# Changing a minibinder against a SnoaL-like domain-containing protein

The target is a SnoaL-like domain-containing protein from a Gemmatimonadota bacterium.

Target sequence: MKYSFAFITLVVMAACSPANNGSATSTAMLTDREIVEALDAEMAEFTAGWAAGDPERLSDLYTEDAVRILHDVSEPIRGKDAIRAEWVARFASEEERSSEATINNVRLSYRVIGPDLVIVDGLYEIFDEEGDFGYRGFWSTVERIRDGVARIVFETAGEYKVE

Starting binder sequence: MKLREFFERKLLEYLKSNPKGEPNYIIGGAYIAIAYILEEGEENGIDDESAEELALKNVEEFEKEYEDSEEVQEELAKLRELIKEAFGR

Every structure and every shift in binding described here is a computed prediction, not a measurement.

## R4Q

The starting design is the template, meaning the best design so far. Its R4, in helix 1, rests against target V67 and F154, close to the like charge of target R78.

When R4Q is introduced, binding is predicted to weaken. The glutamine keeps F154 but loses V67. Removing a repulsion sounds helpful, but arginine also has a long hydrocarbon stem, and the surface it covers probably matters more here than the unfavorable charge.

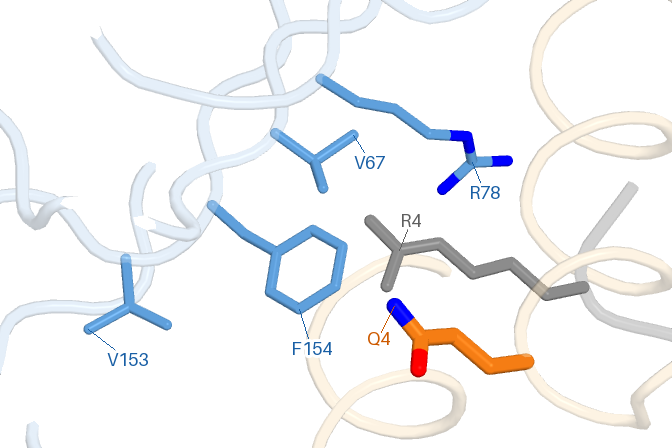
R4Q beside target V67, R78 and F154, with the old side chain in gray, the new one in orange and target residues in blue. The close-ups each come from a single predicted structure, whose polar contacts are dashed; the description keeps to bonds found in a majority of the models.

## N24F

Binder N24, early in helix 2, lies against target F138. The mutant puts a phenylalanine there.

The predicted binding is far weaker than the template's. F24 finds no stable contact, and binder L15 and R4 lose target F138 and F154, respectively, although binder K16 gains a hydrogen bond to the backbone of target S74. A nearby aromatic ring does not guarantee stacking, and this site may depend on asparagine's particular shape and polarity.

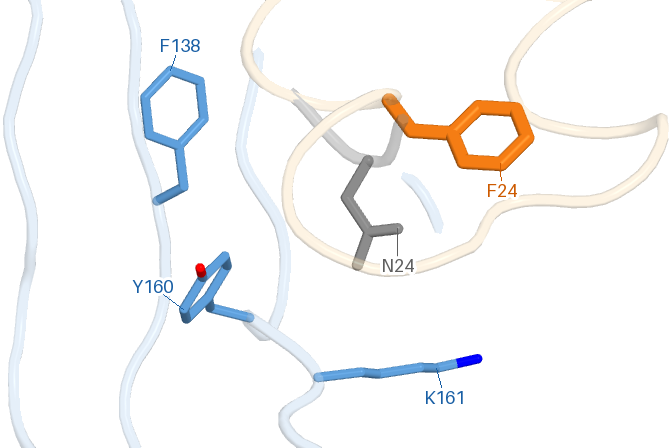
N24F with target F138, Y160 and K161.

## N24S

The same asparagine, next to target F138, now becomes a smaller polar residue.

With the template as the baseline, N24S sharply lowers predicted affinity. Serine still touches F138, and the preceding binder loop gains contacts with target F138, Y160 and K161, but binder L12 and E61 lose target E75 and R111. Since both a larger and a smaller residue do badly, bulk alone is not the explanation. The asparagine amide may help organize the start of helix 2.

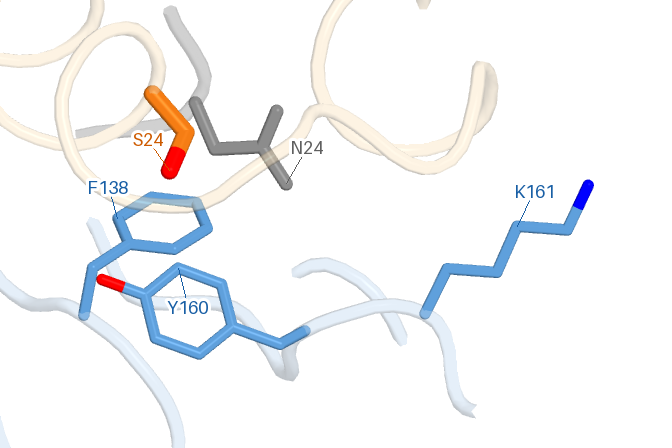
N24S with target F138, Y160 and K161.

## E22M

Binder E22 sits in the loop between helices 1 and 2, where it only grazes target Y160.

E22M is predicted to be strongly affinity-reducing. The methionine has no lasting partner on the target, and binder A33 loses target I119. These small differences do not explain so large a drop. One possibility is that glutamate suits an exposed loop near a helix's positive N-terminal end better than a hydrophobic residue does.

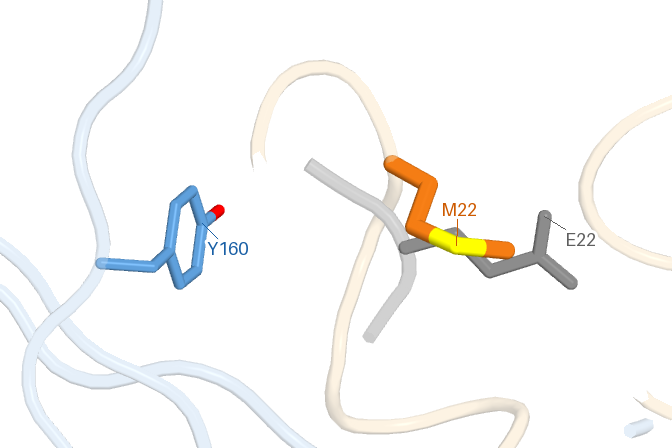
E22M near target Y160.

## E61A+E65V

Both positions lie in binder helix 3. E61 leans on target R111, and E65 hydrogen-bonds to target S109.

The predicted consequence for complex formation is a large loss. The mutant cannot be placed on the target with confidence, so there are no new contacts to interpret. Neither alanine nor valine can hydrogen-bond through its side chain or complement an arginine's charge, which may explain the result. The blame cannot be divided between the two changes.

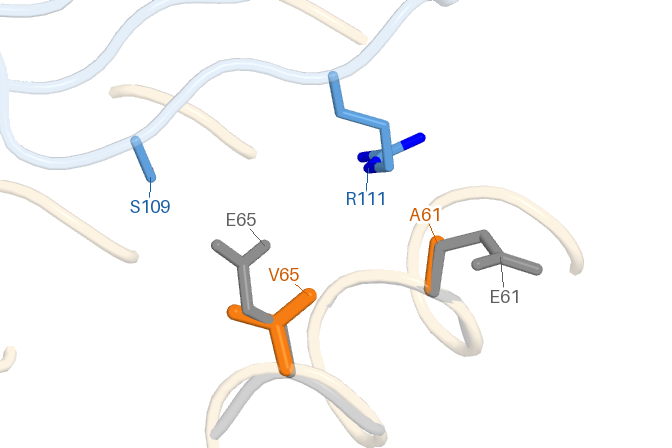
E61A+E65V near target S109 and R111, with the mutant laid onto the template's pose.

## G29A

Binder G29, in helix 2, makes a backbone hydrogen bond to target S140. Alanine adds a single methyl group.

When G29A is modeled, the complex is greatly destabilized. A29 keeps the hydrogen bond and reaches target I119, while binder K20 and G21 gain polar contacts with target E163 and Y160. In helix 1, however, R4 loses target F154 and L12 loses target P76. In this template, the methyl may be accommodated at the cost of shifting the rest of the binder.

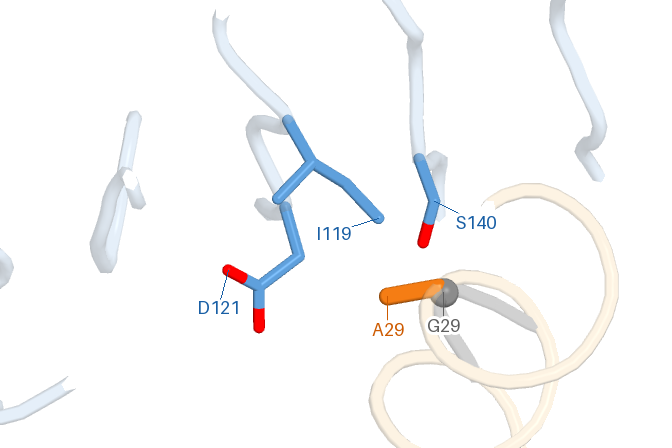
G29A with target I119, D121 and S140, with the old binder laid onto the new pose.

## G21S+G29A

This mutant pairs the alanine at position 29, where glycine bonds to target S140, with a change at loop residue G21, which brushes target Y160.

When both are introduced, predicted binding is much weakened. S21 still only brushes Y160, and A29 sits loosely by target I119, D121 and S140 without the hydrogen bond. Binder A35, E40 and E61 lose target F154, R144 and R111, respectively, suggesting a poorer overall fit. G29A already does badly alone in this template, so we learn only that G21S does not rescue it.

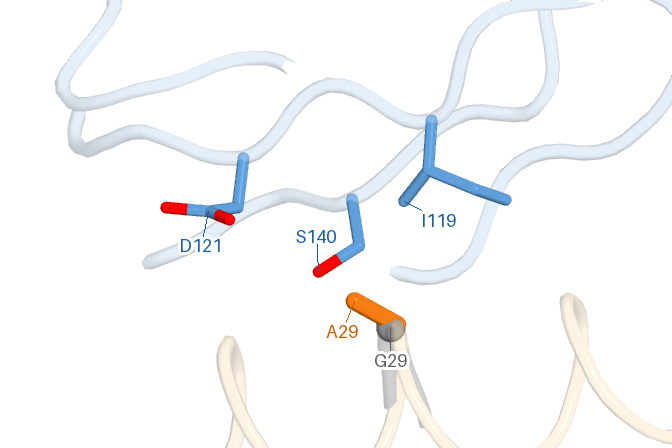
G29A in the G21S+G29A mutant, with target I119, D121 and S140 and the old binder laid onto the new pose.

## Y25H

Binder Y25, in helix 2, covers target L108, L123 and F138 and makes a backbone hydrogen bond to target S140.

The predicted binding improves on the template's. H25 retains L108, L123 and the S140 bond, gives up F138, touches target Y3 and adds a hydrogen bond to target D121. Binder E8 also picks up target P76. Histidine probably suits this mixed site because its compact ring can lie against the leucines while offering a nitrogen to the aspartate. The Y25H mutant becomes the template.

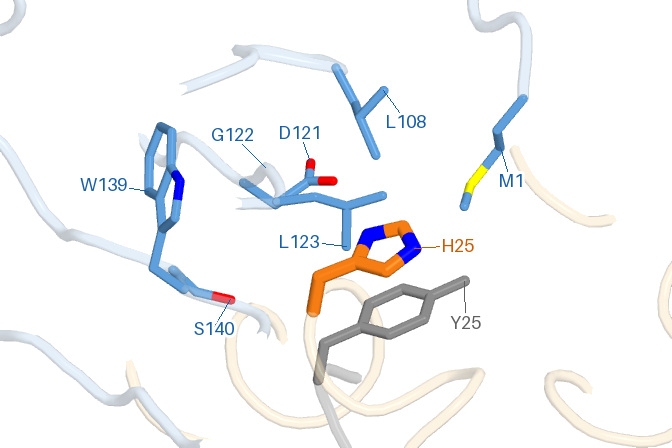
Y25H with target L108, D121, L123 and S140.

## R9E+I32L

Binder R9, in helix 1, forms a salt bridge with target E75. Binder I32, in helix 2, nestles among target I119, S140, T141, V142, F154, E155 and T156.

Relative to the Y25H template, the pair greatly lowers predicted affinity. E9 has no consistent contact, and L32 loses I119 and V142. Binder E8, Y36 and E61 also lose target P76, F154 and R111, respectively. Placing an acid near E75 could be costly, and so could moving the branch point of a closely fitted side chain. This mutant cannot separate the two.

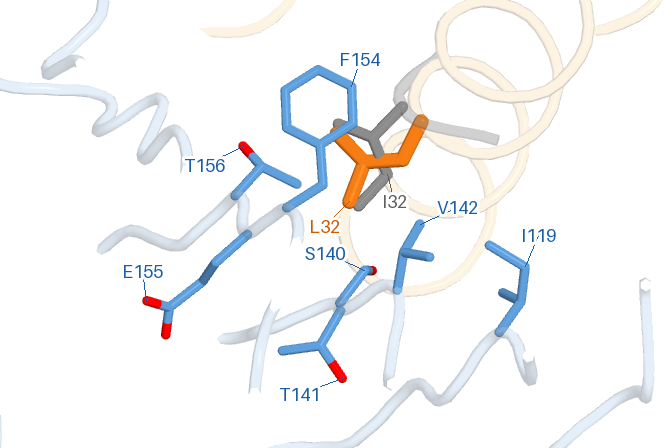
I32L in the R9E+I32L mutant, with target I119, S140, V142, F154 and T156.

## I26F

Binder I26 follows H25 in helix 2 and makes only a glancing contact with target Y3.

I26F is predicted to reduce affinity severely. F26 does not settle against the target. Its neighbor H25 gains target F138 but loses the hydrogen bond to target D121, while binder N24 and E8 lose target F138 and P76. The larger ring probably disturbs how this end of the helix sits, showing how a nearly noncontacting residue can matter through its neighbors.

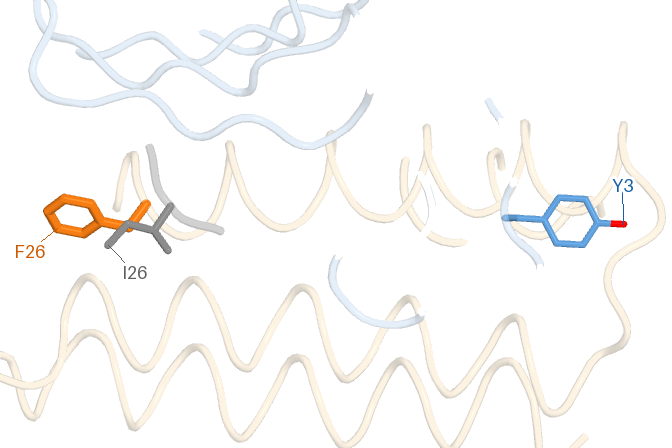
I26F near target Y3.

## G28T

Binder G28, in helix 2, faces target S140 and T156 with only faint contact.

For complex formation, the prediction is a large loss. T28 touches target F138 and hydrogen-bonds to S140, and binder L11, E22 and P23 gain contacts. Yet binder R4, E8 and L11 lose target F154, P76 and I69, respectively. Glycine probably lets the helix approach the target's strands closely, whereas a branched threonine displaces it. A new hydrogen bond need not pay for a disturbed fit.

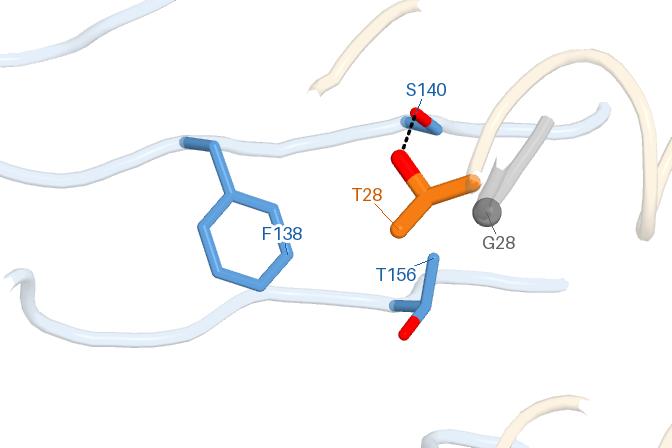
G28T with target F138, S140 and T156.

## K20W+N58D

Binder loop residue K20 skims target Y160, K161 and E163. In helix 3, binder N58 hydrogen-bonds to target R111.

When the two changes are modeled, the complex is essentially unaffected. W20 lies against K161, D58 forms a salt bridge with R111, and binder F62 loses a contact with target I119. Exchanging a hydrogen bond for a salt bridge may yield little if the site is exposed to water, although the two changes could also offset each other. The template stays as it is.

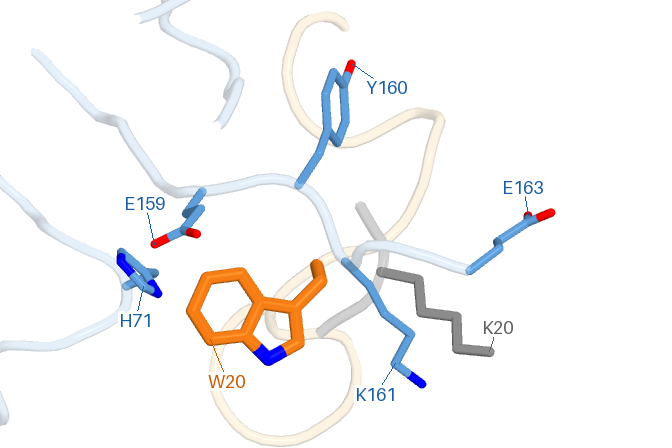
K20W in the K20W+N58D mutant, with target Y160, K161 and E163.

## R9K

Here binder R9, the salt-bridge partner of target E75, changes alone and keeps its positive charge.

When R9K is introduced, predicted binding is left essentially unchanged, and the change is not kept. K9 holds no stable contact with the target, so the salt bridge appears dispensable. Its loss is therefore unlikely to explain the R9E+I32L result, though charge reversal and the leucine both remain possible causes.

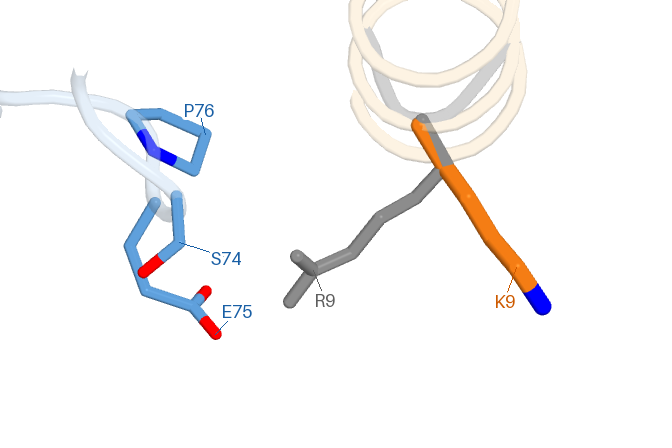
R9K near target S74, E75 and P76.

## E8T

Binder E8, in helix 1, lies along target I69, P76 and F154 and forms a salt bridge with target R78.

The predicted binding is weaker than the template's. T8 keeps I69 and F154 but loses P76 and the salt bridge, and binder F62 loses target I119. Glutamate probably does two jobs here, covering nonpolar surface with its stem and meeting R78 with its tip. Threonine is shorter and uncharged.

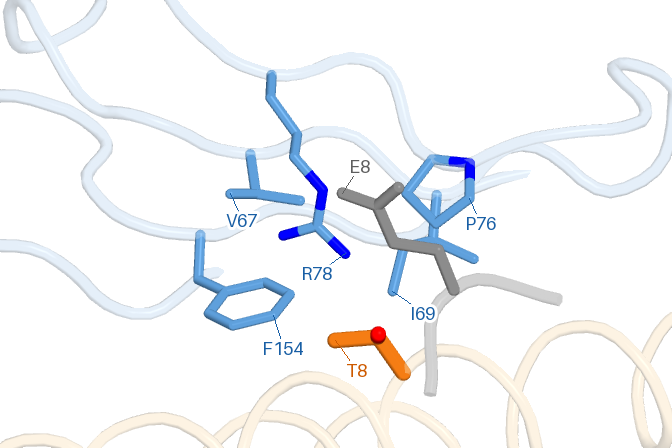
E8T with target I69, P76, R78 and F154.

## K20N+G29A

In the Y25H template, binder K20 lightly touches target Y160, K161 and E163, and binder G29 makes its backbone hydrogen bond to target S140.

Against this baseline, K20N+G29A raises predicted affinity. N20 rests against K161 and hydrogen-bonds to its backbone. A29 keeps the S140 bond and reaches target I119. Binder H25 gains target F138, while binder F62 loses I119. Both changes are carried into the new template.

The same alanine does badly in both mutants built on the starting design, so context evidently matters. Histidine at position 25, one helical turn away, may leave room that tyrosine does not, or N20 may secure the loop. Neither change is tested alone on the Y25H template, so neither can take the credit.

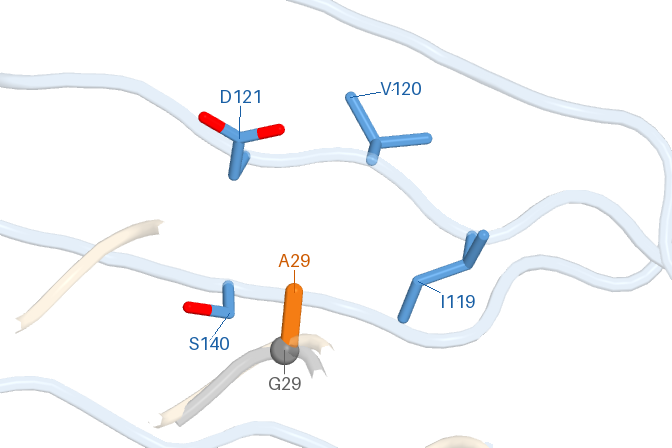
G29A in the K20N+G29A mutant, with target I119, D121 and S140.

## G21F

In the current template, binder loop residue G21 makes a backbone hydrogen bond to target Y160.

G21F is predicted to be affinity-neutral and is not kept. F21 only skims Y160, without the hydrogen bond. Binder H25 loses target F138, while binder L12 gains target S74. The ring seems to point away from the target, and the small gains and losses may balance.

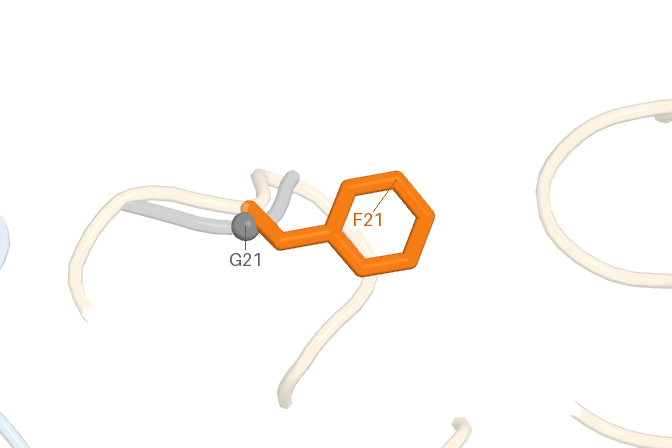
G21F, with no target residue close enough to be drawn.

## The final design

The best design carries K20N+Y25H+G29A. It is predicted to bind far better than the starting design, with a confidently modeled interface.

Final binder sequence: MKLREFFERKLLEYLKSNPNGEPNHIIGAAYIAIAYILEEGEENGIDDESAEELALKNVEEFEKEYEDSEEVQEELAKLRELIKEAFGR

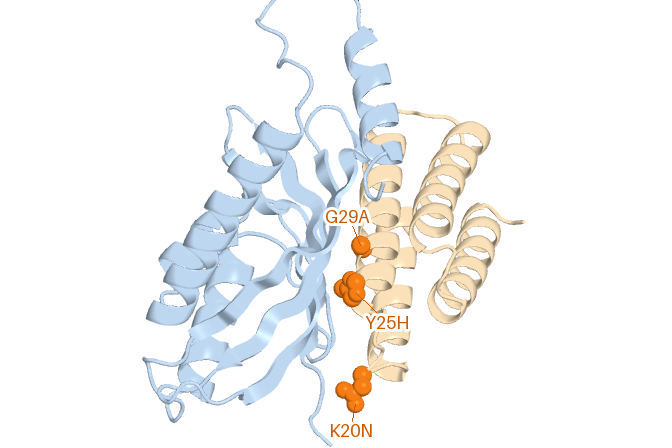
The whole final complex, with the target in pale blue, the binder in pale orange and the side chains that differ from the start as orange spheres.

## What this target wants from a binder

The predictions favor a helix laid closely across the target's strands. Binder I32, A33, A35, Y36 and I37 cover a largely hydrophobic surface that includes target I113, L117, I119, V142 and F154, with binder Y36 and E40 also engaging target R144. Of these, only I32 is varied, and only in a pair, so their roles are inferred mainly from contacts.

Earlier in that helix, the favored residues are asparagine at 24, histidine at 25 to meet target D121 and the nearby leucines, isoleucine at 26 and glycine at 28. Alanine at 29 is favored only in the company of H25 and N20. The preceding loop tolerates phenylalanine at 21 but prefers glutamate to methionine at 22.

Helix 1 is best served by long charged side chains at 4 and 8, whose stems cover target V67, I69 and F154, with E8 reaching target R78. Binder L11, L12 and L15 extend that nonpolar contact, while the salt bridge from position 9 appears optional. In helix 3, the predictions favor keeping polar partners for target S109 and R111.

They argue against shortening residues 4 or 8, removing both glutamates at 61 and 65, and adding bulk at 24, 26 or 28. A new local contact can come with a worse predicted complex, so each change is best judged by the whole interface and in the template that will carry it.